Client: Which residue stands out at this site on the GpE family phage tail protein from Betaproteobacteria?

Consultant: An aspartate wedged between a leucine and an isoleucine, a negative charge beside an oily helical surface. Every structure and effect here comes from prediction, with no binding measured.

Client: The target sequence is: MRHIHIRQPRAGDLLGVSIKDLLDIEMGALIQVLPKITTPRIRRSEAEQAPPAALIALGARVANLLIDGLQDAQRTMSDDSLRLPPAVEEAMADIATVFHWPMADLRALTIPELLTWHARARARACPDEQD

The starting 70-residue minibinder is: MKKKKKKKKKKMEKAEEKFAKKLLKSEKKLRKEFPDYDGDDGLWEYVNALKSMFRKLDKELDKEIEKVLK

Swaps are in the binder, and each step is compared with the template, the best design so far. Would you expect W44K with N48Y to help?

Consultant: W44 lies against target L70, Q74 and L82, and N48 hydrogen-bonds to target Q71. No, predicted engagement seems unaffected. Lysine keeps only Q74 and tyrosine just grazes Q71, but binder L43 and K51 gain contacts that may compensate.

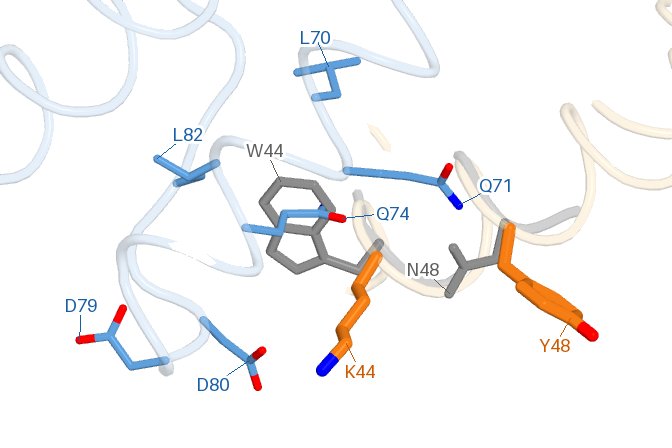
W44K and N48Y near target L70, Q71, Q74 and L82, with old side chains gray, new ones orange and target residues blue. Dashes in these pictures mark polar contacts in a single prediction; a bond that most other predictions lack is treated as absent in the text.

Client: Would L43G with Y46F be preferred over the template?

Consultant: Both sit in the second helix, L43 against target R83 and L84, Y46 brushing target D24. No, the template is predicted to bind better. The variant has no reliable placement; glycine may cost both packing and helix stability.

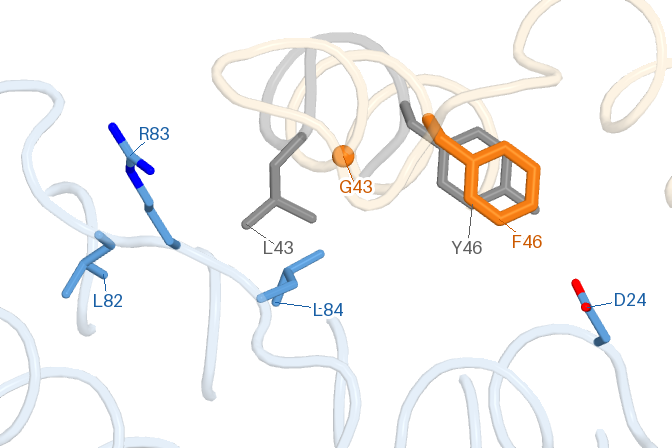
L43G and Y46F with target D24, L82, R83 and L84.

Client: How do D40I, K51L and F54M change binding?

Consultant: D40 and K51 form salt bridges with target R83 and D68, while F54 covers target I25, A63, N64 and I67. The swaps sharply erode predicted binding, leaving no dependable pose. Losing two charge pairs and a ring together may be too much.

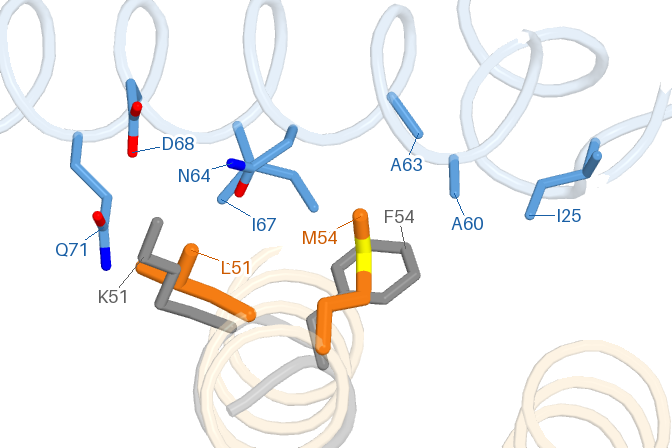
F54M and K51L with target I25, A63, N64, I67 and D68.

Client: Rate E17Y, L24F and L43D for affinity.

Consultant: E17 skims target A53, L24 meets target I25 and I56, and L43 rests on target R83 and L84. Strongly negative, by prediction. No clear pose emerges, though a charge where leucine packed is a plausible culprit.

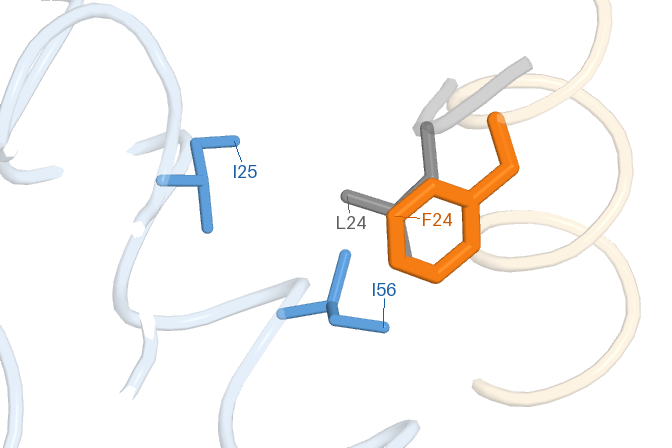
L24F with target I25 and I56.

Client: Does E17L with L43V outperform the template?

Consultant: Again, E17 hardly reaches target A53, and L43 lies on target R83 and L84. No, it is predicted to underperform. Its placement is uncertain; valine may be too short for that target loop, but E17L could also contribute.

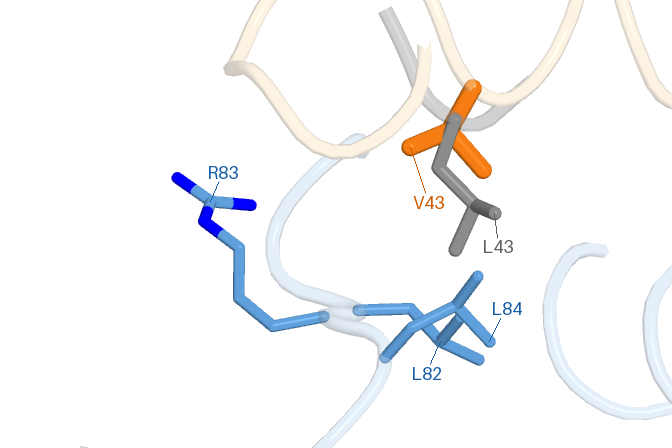
L43V with target L82, R83 and L84.

Client: If I drop E17R, Y37F and L50Q, do I miss a better binder?

Consultant: Besides E17's light touch on target A53, Y37 leans on target K20 and hydrogen-bonds to target D24, and L50 contacts target L23 and I67. No, predicted binding declines. The pose is unresolved, but phenylalanine lacks the hydroxyl for that bond, which may matter.

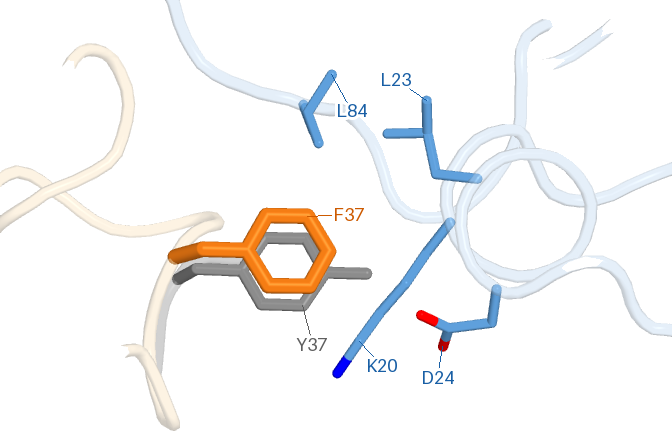
Y37F with target K20, L23, D24 and L84.

Client: Should A20I with N48A help engagement?

Consultant: A20 nestles against target A53 and I56, and N48 bonds to target Q71. No, it is expected to hinder engagement, and no convincing pose forms. Isoleucine may crowd a spot sized for alanine.

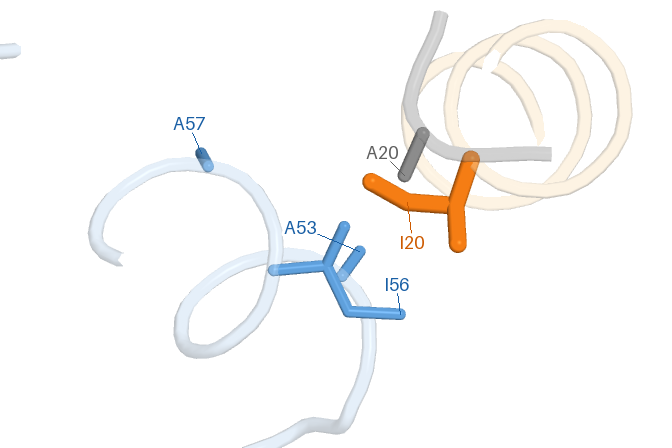
A20I with target A53, I56 and A57.

Client: Would you choose E27W with F54P over the template?

Consultant: E27 sits against the like-charged target D24, and F54 spans target I25, A63, N64 and I67. No, the template is predicted to bind far better. The variant finds no settled position, probably because proline disrupts the second helix.

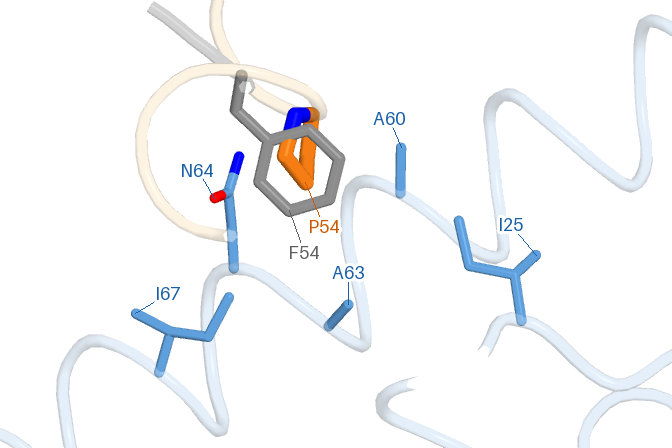
F54P with target I25, A63, N64 and I67.

Client: What do E27P and L43D do to binding?

Consultant: E27 faces target D24, and L43 touches target R83 and L84. Predicted binding erodes badly, with no trustworthy pose. Either a proline in the first helix or an acid at a packing position could be responsible.

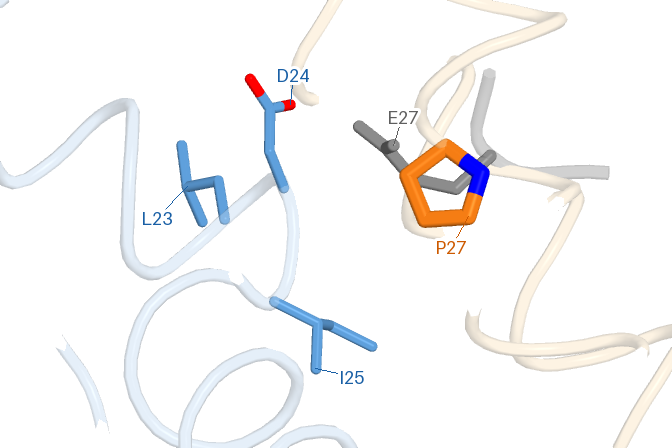
E27P with target L23, D24 and I25.

Client: Positive, negative or null for R31N, L43M and F54V?

Consultant: R31 forms a salt bridge with target D24, L43 meets target R83 and L84, and F54 covers the patch around target A63. Null, most likely, in the prediction. Asparagine scarcely reaches D24, methionine keeps L84, and valine touches target A60. The thinner contacts don't explain the tie.

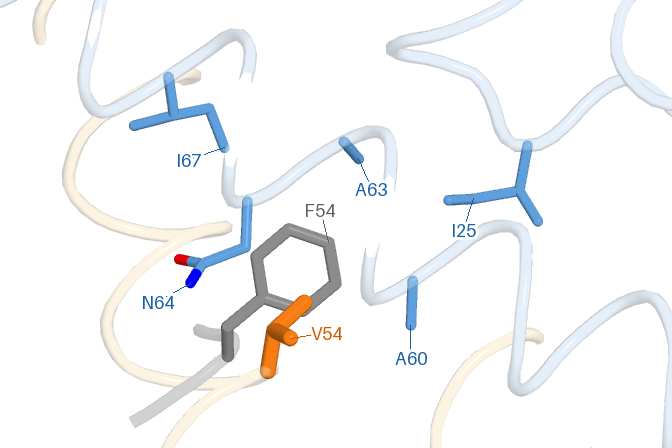
F54V with target I25, A60, A63, N64 and I67.

Client: Is it fair to say M12L with E16L beats the template?

Consultant: In the first helix, M12 has no steady contact and E16 only brushes target A53. Yes, it is predicted to outperform, and becomes the template. L16 settles on target A53 and A54, whose methyl groups should suit leucine better than glutamate. L12 still makes no steady contact, though an indirect contribution is possible.

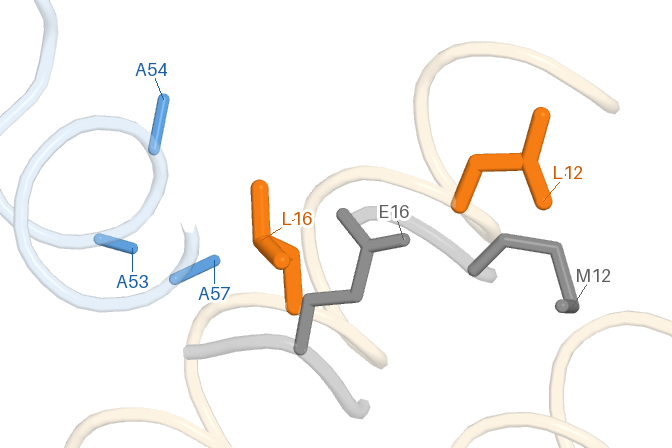
E16L and M12L with target A53, A54 and A57.

Client: Would skipping L23M with N48R mean missing a better binder?

Consultant: Binder L23 now only skims target I25, I56 and A60, and N48 bonds to target Q71. No, predicted binding declines steeply. Methionine actually packs against all three, while arginine loses the bond. That loss is tolerated in the N48Y variant, so the contacts leave this drop unexplained.

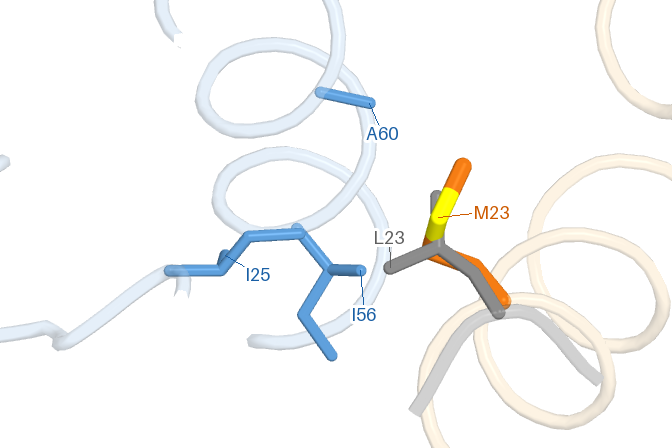
L23M with target I25, I56 and A60.

Client: Would you expect L16V, L23A and R31E to help?

Consultant: L16 covers target A53 and A54, binder L23 grazes target I25, I56 and A60, and R31 pairs with target D24. No, they should greatly hinder predicted engagement. No firm pose remains; two nonpolar side chains shrink, and glutamate probably repels D24.

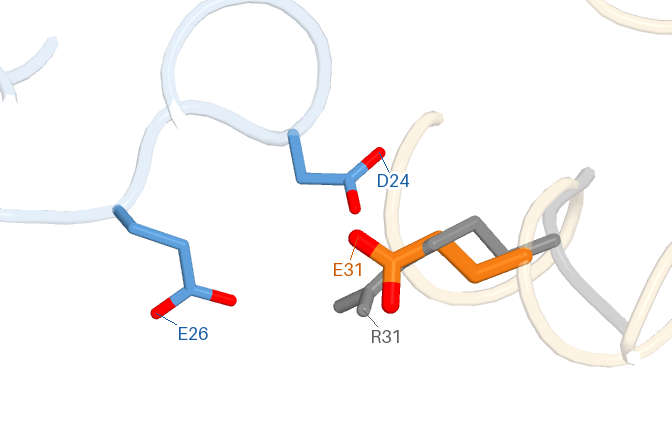
R31E with target D24 and E26.

Client: Is R31K with Y37I preferable to the template?

Consultant: Both old residues hold target D24, R31 by a salt bridge and Y37 by a hydrogen bond. No, the template is predicted to bind better. Lysine's salt bridge goes to target E26, and isoleucine keeps only target K20. Losing both polar links to D24 is a likely reason.

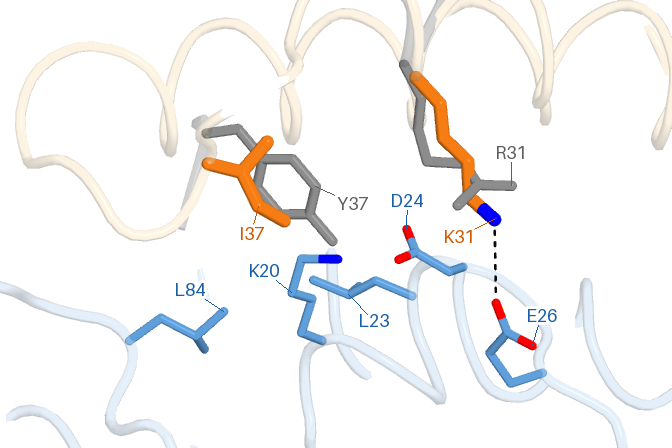
Y37I and R31K with target K20, D24, E26 and L84.

Client: Briefly, how do E27L and W44M affect binding?

Consultant: E27 presses its charge against target D24, and W44 lies on target L70, Q74 and L82. They boost predicted binding, and both join the template. Leucine contacts target D24 and I25, presumably relieving repulsion, while methionine fits along target L70, Q71 and Q74. Neither can be credited alone.

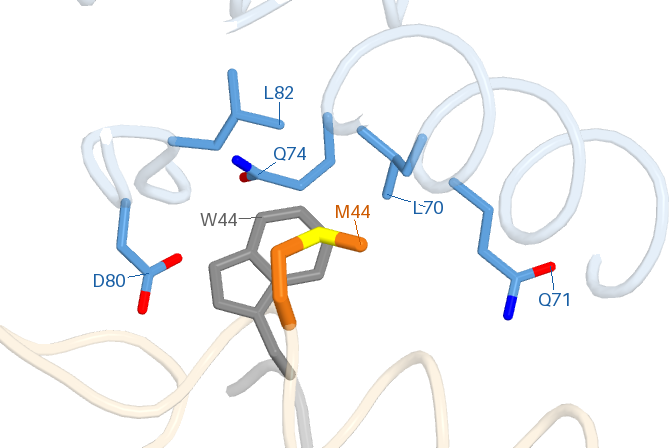
W44M with target L70, Q71, Q74 and L82.

Client: How would you rate D41E with L50N?

Consultant: D41, in the binder's loop, brushes target R83, and L50 touches target L23 and I67. Most likely null for predicted affinity. Glutamate stays at the fringe of R83 and asparagine keeps I67, which may be enough.

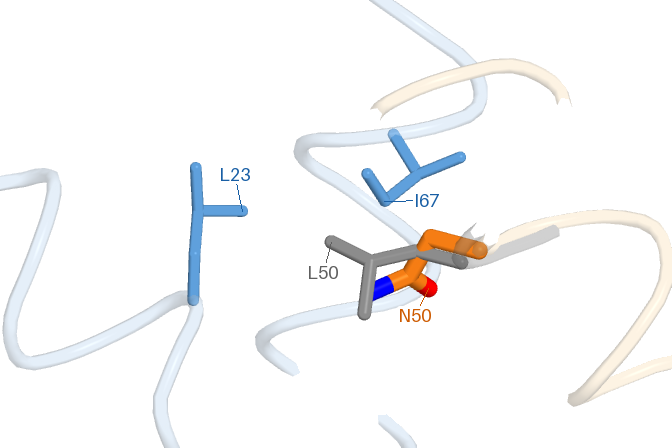
L50N with target L23 and I67.

Client: Does the variant with L16F, L24F and Y37S outperform the template?

Consultant: L16 rests on target A53 and A54, and L24 on target I56. Y37 lies on target K20 and L84 and bonds to target D24. No, it underperforms in the prediction. F16 shifts to target A57, F24 keeps I56, and serine bonds to K20 instead. Binder D38 also loses contacts, suggesting a loosened loop.

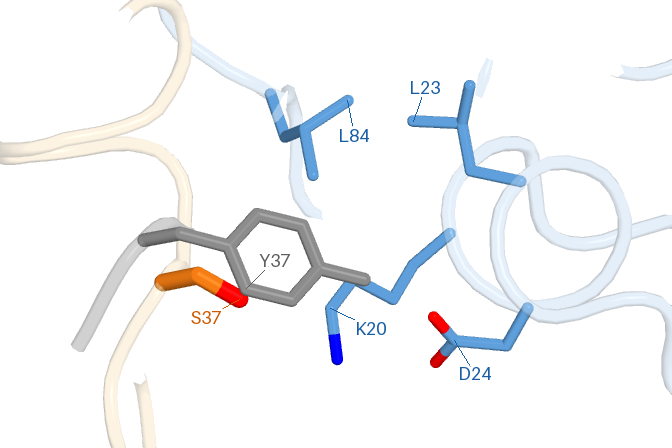
Y37S with target K20, L23, D24 and L84.

Client: If I drop R31K, L50Y and D58F, do I miss a better binder?

Consultant: R31 pairs with target D24, L50 meets target L23 and I67, and D58 hardly reaches target N64. Yes, keep them; predicted binding improves, making this the template. Lysine retains the D24 bridge, tyrosine adds a hydrogen bond to the backbone of target L23, and phenylalanine covers target A60 and N64. The extra bond and broader packing may both help.

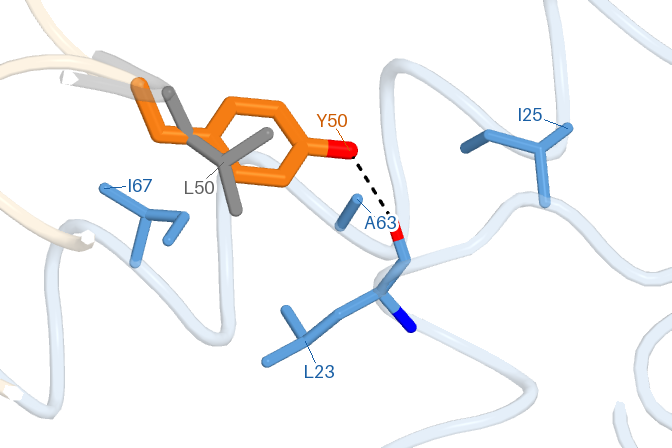
L50Y with target L23, I25, A63 and I67.

Client: Should Y50L with K51M help?

Consultant: Y50 bonds to the backbone of target L23. K51 bonds to target N64, pairs with target D68 and lies along target I67 and Q71. No, predicted engagement seems unaffected, so the template stays. Leucine keeps I67, methionine packs against I67, D68 and Q71, and binder F54 gains contacts. Packing may offset the lost polar bonds, so Y50 seems replaceable here.

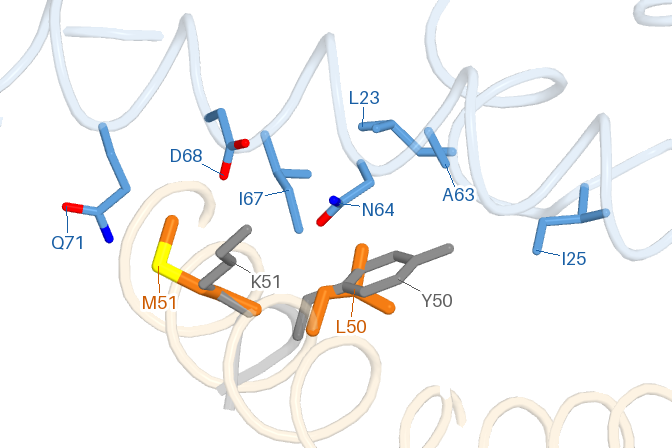
K51M and Y50L with target L23, N64, I67, D68 and Q71.

Client: Which design is best overall?

Consultant: The one carrying M12L, E16L, E27L, R31K, W44M, L50Y and D58F, predicted to bind far better than the start, with a confidently modelled interface.

Its sequence is: MKKKKKKKKKKLEKALEKFAKKLLKSLKKLKKEFPDYDGDDGLMEYVNAYKSMFRKLFKELDKEIEKVLK

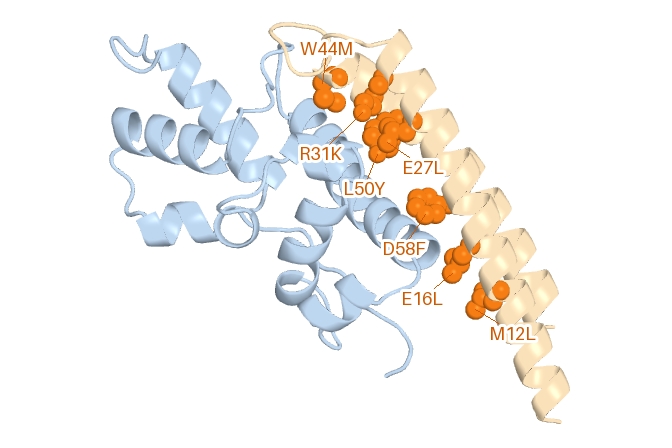
The final complex, with the target pale blue, the binder pale orange and side chains differing from the start as orange spheres.

Client: So what does this target want from a binder?

Consultant: The predictions favor nonpolar cover along the target's helical surface: binder L16, A20 and L24 over target A53 to A57, F54 and F58 around target A60 and N64, and M44 at target L70. Around target D24, they favor Y37's hydroxyl, lysine or arginine at binder position 31, and leucine over glutamate at 27. Binder position 43 suits leucine or methionine against target L84. Positions 50 and 51 are more forgiving, with several side chains able to rest on target I67.

The predictions disfavor prolines in the helices, an acid at binder position 31 or 43, shrinking L43, replacing Y37 and probably enlarging A20. Because the swaps come in groups, each of these preferences is an inference.